The target is a eukaryotic RidA family protein: MSGTVLHRKSGLVFISGQTAADEDGITAQTERVLQKVDERLAAAGTDKSHILQAQIWLKDIERDFKAMNGVWVQWVDQDNKPARATTEAPMANGKILVEIMVVASAKETP

The starting binder is an antibody Fv, with heavy and light variable domains: VH: QVQLVQSGAEVKKPGASVKVSCKAFGYTFTDQAIHWVRQAPGQGLEWVGWILPKLDVANYAQKFQGRVTMTRDTSISTAYMELSRLRSDDTAVYYCARLNLRLKAFDIWGQGTMVTVSS VL: DIQMTQSPSSVSASVGDRVTIACRASESVSNYLNWYQQRPGKAPQLLIYAASKLHSGVPSRFSGSGSGTDFTLTINSLQPEDFATYYCQQSYRFSRTFGGGTKLEIK

The site is mostly helical. The light chain meets the target helix carrying Glu31 and Gln35, while the heavy chain covers much of the helix from target Lys66 to Trp75 and the loop beyond it. Antibody residues are labelled heavy or light and numbered sequentially along each chain. Every structure and binding effect here is a prediction model's presumably sensible guess, and none has been measured.

Each variant makes one swap in the incumbent, the best design so far.

## Heavy p.Trp50Tyr

Heavy Trp50, in CDR-H2, rests against target Gly70. When p.Trp50Tyr is applied, binding should stay about the same, so the starting design remains the incumbent.

Tyrosine packs against target Gln74 and hydrogen-bonds to it. Elsewhere, one hydrogen bond forms to target Thr27 and another to Lys66 disappears, so gains and losses may cancel.

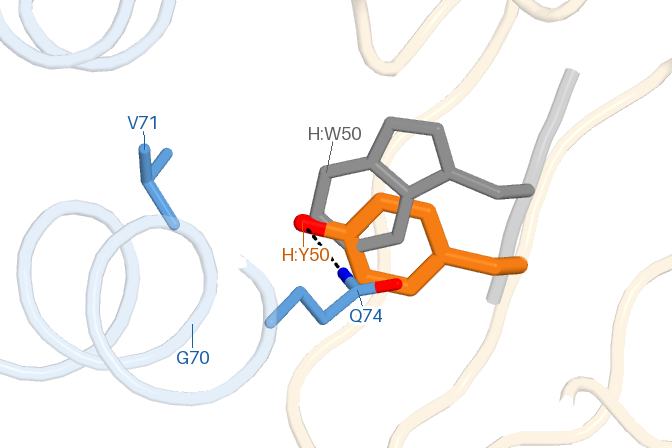
Heavy p.Trp50Tyr near target Gly70, Val71 and Gln74, with the old side chain gray, the new one orange and target residues blue. Dashes in these pictures mark polar contacts in a single prediction; some don't hold up in repeat predictions, and the text doesn't count them.

## Light p.Tyr92Ile

Light Tyr92, in CDR-L3, lies against target Gln35. The p.Tyr92Ile swap is likely to benefit binding, and this variant becomes the incumbent.

Isoleucine keeps that contact, and the gains come elsewhere: heavy Ala33 and His35 engage target Gln74, and heavy Asn59 hydrogen-bonds to target Thr27. A smaller side chain may let the whole Fv settle closer.

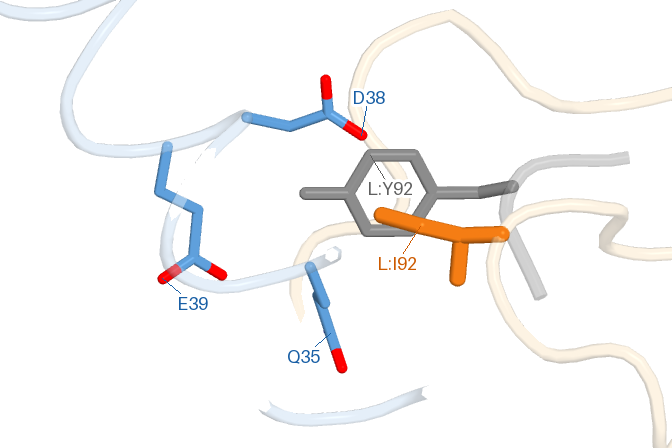
Light p.Tyr92Ile beside target Gln35, Asp38 and Glu39.

## Heavy p.Leu101Phe

Heavy Leu101, in CDR-H3, touches target Gln74 and Gln78. One would expect the p.Leu101Phe variant to bind more weakly than the incumbent, so leucine stays.

Phenylalanine reaches both glutamines, but heavy His35 loses its hydrogen bond to target Gln74, and light Arg93 slips off target Glu31. The ring may nudge the partners out of alignment.

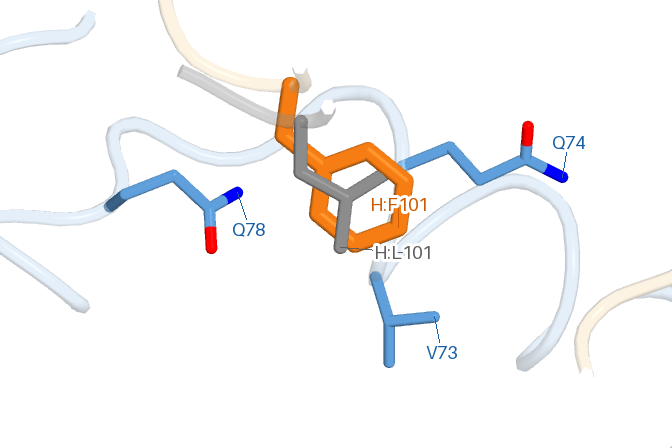
Heavy p.Leu101Phe with target Val73, Gln74 and Gln78.

## Heavy p.Arg102Tyr

Heavy Arg102, also in CDR-H3, touches target Gln78 and forms a salt bridge with Asp79. With p.Arg102Tyr applied, binding should hold roughly steady, and the incumbent stands.

Tyrosine lies against both target residues, and this packing perhaps offsets the lost charge pair.

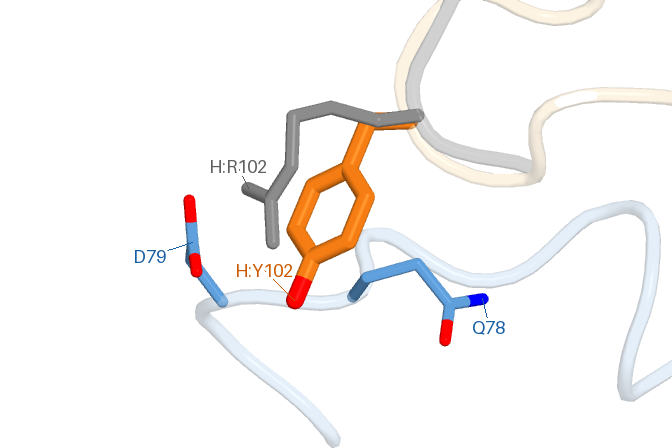
Heavy p.Arg102Tyr beside target Gln78 and Asp79.

## Heavy p.Leu52Trp

Heavy Leu52, in CDR-H2, sits on target Gly70 and Val73. The p.Leu52Trp swap is likely to harm binding and is dropped.

Tryptophan keeps only Val73. Among other shifts, heavy Ala33 leaves target Gln74 and light Arg93 loses a salt bridge to target Glu23. The indole is probably too bulky to sit so close to the helix.

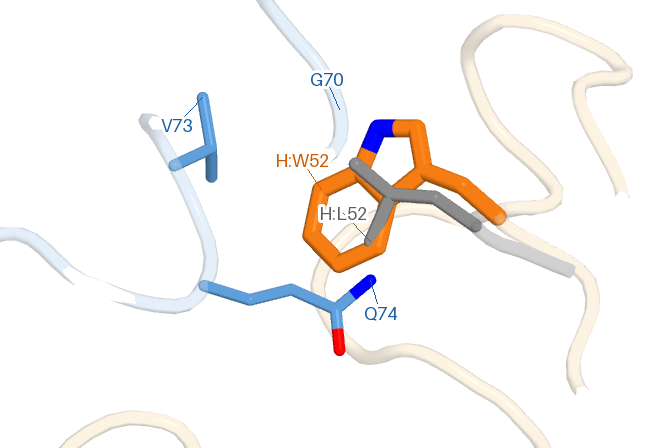
Heavy p.Leu52Trp near target Gly70, Val73 and Gln74.

## Heavy p.Asn59Thr

Heavy Asn59, in CDR-H2, touches and hydrogen-bonds to target Thr27. One would expect weaker binding from p.Asn59Thr, so asparagine stays.

The model cannot place the threonine reliably, which leaves no new contacts to explain the result.

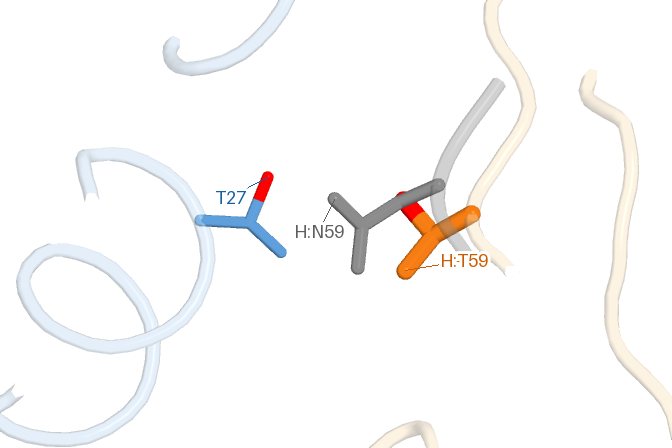
Heavy p.Asn59Thr with target Thr27.

## Heavy p.Leu55Ile

Heavy Leu55, in CDR-H2, leans on target Asn69. After p.Leu55Ile, binding should be much the same, and the incumbent holds.

Isoleucine preserves the contact and adds a backbone hydrogen bond to target Lys66. The two equally sized hydrophobic residues seem interchangeable here.

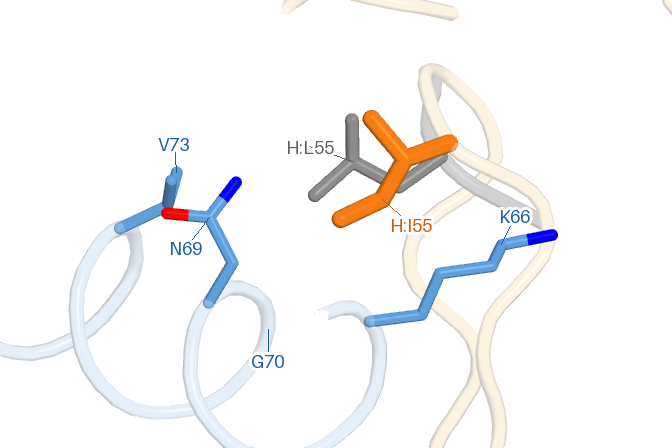
Heavy p.Leu55Ile among target Lys66, Asn69, Gly70 and Val73.

## Light p.Arg93Ser

Light Arg93, in CDR-L3, forms a salt bridge with target Glu23 and touches target Glu31 and Arg32. The p.Arg93Ser swap is likely neutral for binding and is not kept.

Serine only grazes Glu31, and heavy Asn59 loses its hydrogen bond to target Thr27. Relieving the repulsion between the two arginines may repay these losses.

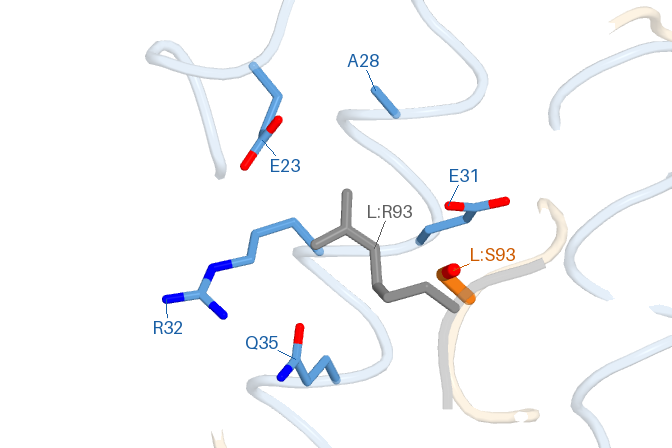
Light p.Arg93Ser near target Glu23, Glu31, Arg32 and Gln35.

## Heavy p.Leu101Thr

Here threonine replaces heavy Leu101, which contacts target Gln74 and Gln78. One would expect p.Leu101Thr to bind about as tightly as the incumbent, which stays.

Threonine reaches only Gln74. That glutamine loses contacts with heavy Ala33, His35 and Lys104 but gains heavy Leu52, while heavy Asp56 makes a backbone hydrogen bond to target Lys66. A smaller residue may leave room for compensation that phenylalanine does not.

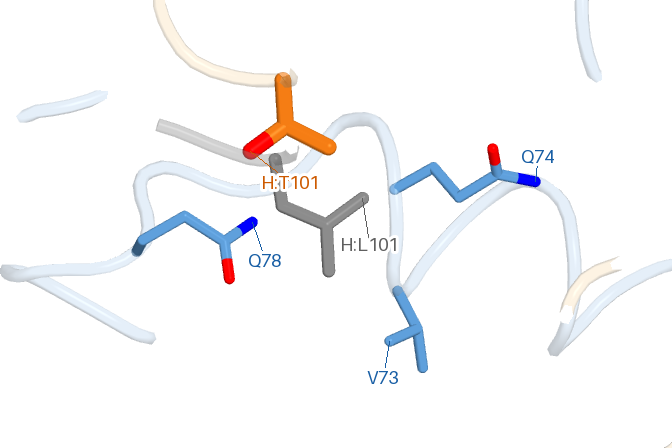
Heavy p.Leu101Thr with target Val73, Gln74 and Gln78.

## Light p.Ser95Lys

Light Ser95, in CDR-L3, just brushes target Glu31. When p.Ser95Lys is applied, binding should weaken, so serine remains.

Despite its opposite charge, lysine forms no salt bridge with Glu31, and heavy Ala33 and His35 both lose target Gln74. The long side chain may disturb the fit nearby.

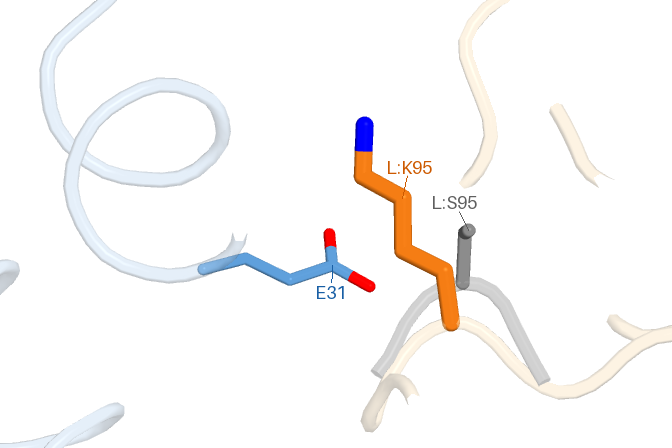
Light p.Ser95Lys beside target Glu31.

## Light p.Phe94Leu

Light Phe94, in CDR-L3, spans both helices, touching target Glu31, Val71, Gln74 and Trp75, with a backbone hydrogen bond to Glu31. The p.Phe94Leu swap is likely to benefit binding greatly, and it joins light Ile92 in the incumbent.

Leucine keeps the hydrogen bond and the Val71 and Gln74 contacts. Light Ser95 now hydrogen-bonds to target Glu31, and light Tyr32 packs against target Lys48. Leucine itself touches less, but probably fits better and lets its neighbors engage.

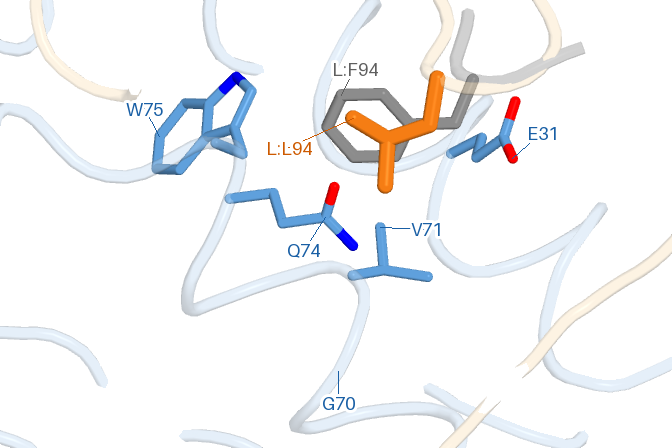
Light p.Phe94Leu among target Glu31, Val71, Gln74 and Trp75.

## Light p.Ser30Leu

Light Ser30, in CDR-L1, has no consistent contact with the target. One would expect the p.Ser30Leu variant to bind more tightly, and it becomes the incumbent.

Leucine reaches target Asp38 and Ala42. It probably extends the interface by covering helix surface, including alanine's methyl group, that serine is too short to reach.

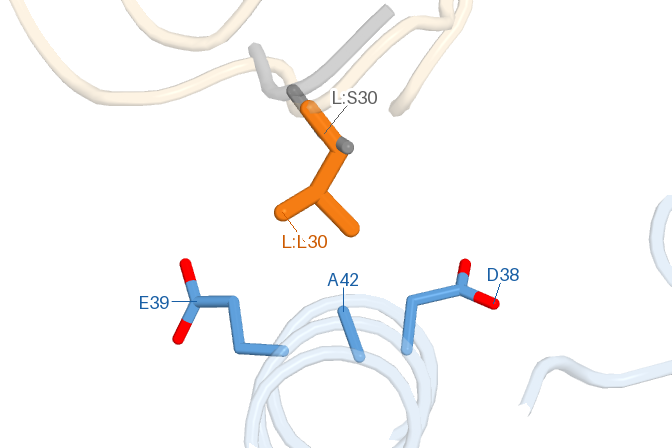
Light p.Ser30Leu near target Asp38, Glu39 and Ala42.

## Heavy p.Arg102Lys

In this incumbent, heavy Arg102 pairs with target Asp79. With p.Arg102Lys, binding should be essentially unchanged, so arginine stays.

Lysine keeps the salt bridge and touches target Gln78, apparently doing the same job with the same charge.

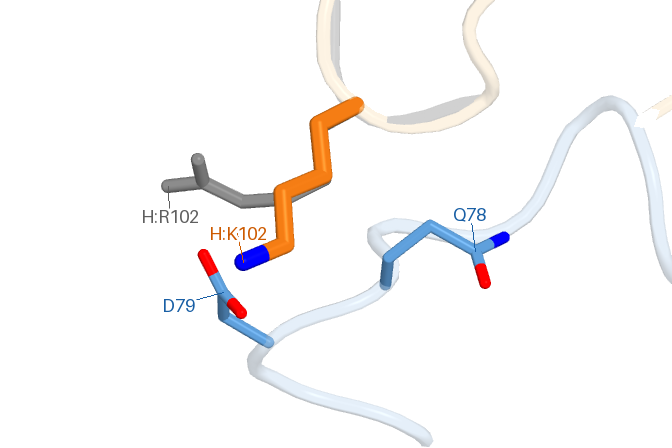
Heavy p.Arg102Lys beside target Gln78 and Asp79.

## Heavy p.Leu52Asp

This variant puts a charge in place of heavy Leu52, which covers target Gly70 and Val73. The p.Leu52Asp swap is likely neutral for binding and is not carried forward.

Aspartate hardly reaches Val73, and heavy Asp56 loses its backbone hydrogen bond to target Lys66. Taken with tryptophan, this suggests that excess bulk costs more here than lost packing.

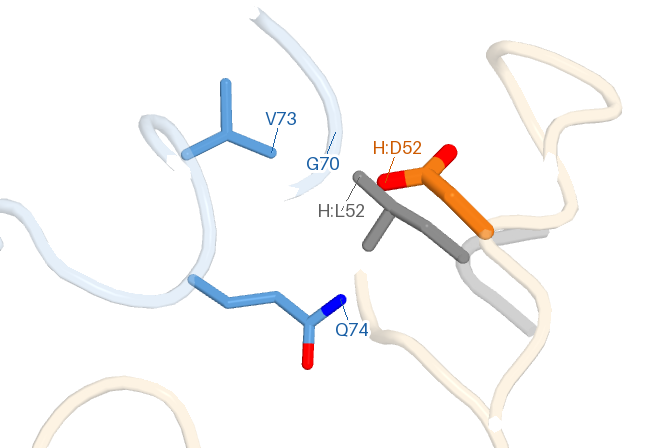
Heavy p.Leu52Asp near target Gly70, Val73 and Gln74.

## Heavy p.Arg102Asn

Here a short amide replaces heavy Arg102, the salt-bridge partner of target Asp79. One would expect p.Arg102Asn to bind about equally well, leaving the incumbent in place.

Asparagine touches only target Gln78, which suggests the salt bridge contributes little.

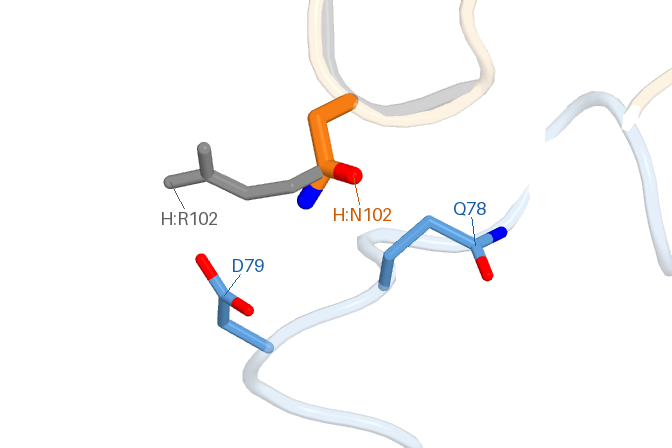
Heavy p.Arg102Asn with target Gln78 and Asp79.

## What the predictions favor

The best design carries light p.Ser30Leu, p.Tyr92Ile and p.Phe94Leu: VH: QVQLVQSGAEVKKPGASVKVSCKAFGYTFTDQAIHWVRQAPGQGLEWVGWILPKLDVANYAQKFQGRVTMTRDTSISTAYMELSRLRSDDTAVYYCARLNLRLKAFDIWGQGTMVTVSS VL: DIQMTQSPSSVSASVGDRVTIACRASESVLNYLNWYQQRPGKAPQLLIYAASKLHSGVPSRFSGSGSGTDFTLTINSLQPEDFATYYCQQSIRLSRTFGGGTKLEIK

It is predicted to bind far better than the start, with a confidently modelled interface.

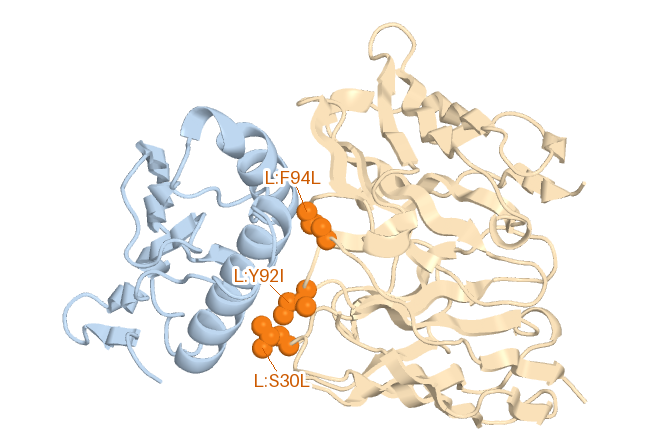
The final complex, with the target pale blue, the binder pale orange and the swapped side chains as orange spheres.

The modelled interface centers on target Gln74, surrounded by heavy Ala33, His35, Trp50, Leu99 and Leu101 and light Leu94. Heavy Lys104 hydrogen-bonds to the target backbone from Gln74 to Val76, while light Leu94 and Ser95 hold target Glu31.

The predictions favor medium-sized aliphatic side chains on the light chain: leucine at 94 against target Val71 and Gln74, isoleucine at 92 against Gln35, and leucine at 30 against Asp38 and Ala42. They also favor keeping the small polar light Ser95 and heavy Asn59. The salt bridges from heavy Arg102 and light Arg93 each appear dispensable.

The main thing to avoid is added bulk where the partners already meet, as with tryptophan at heavy 52, phenylalanine at heavy 101 or lysine at light 95. The one enlargement predicted to help, at light 30, reaches from a position that had no steady contact to lose.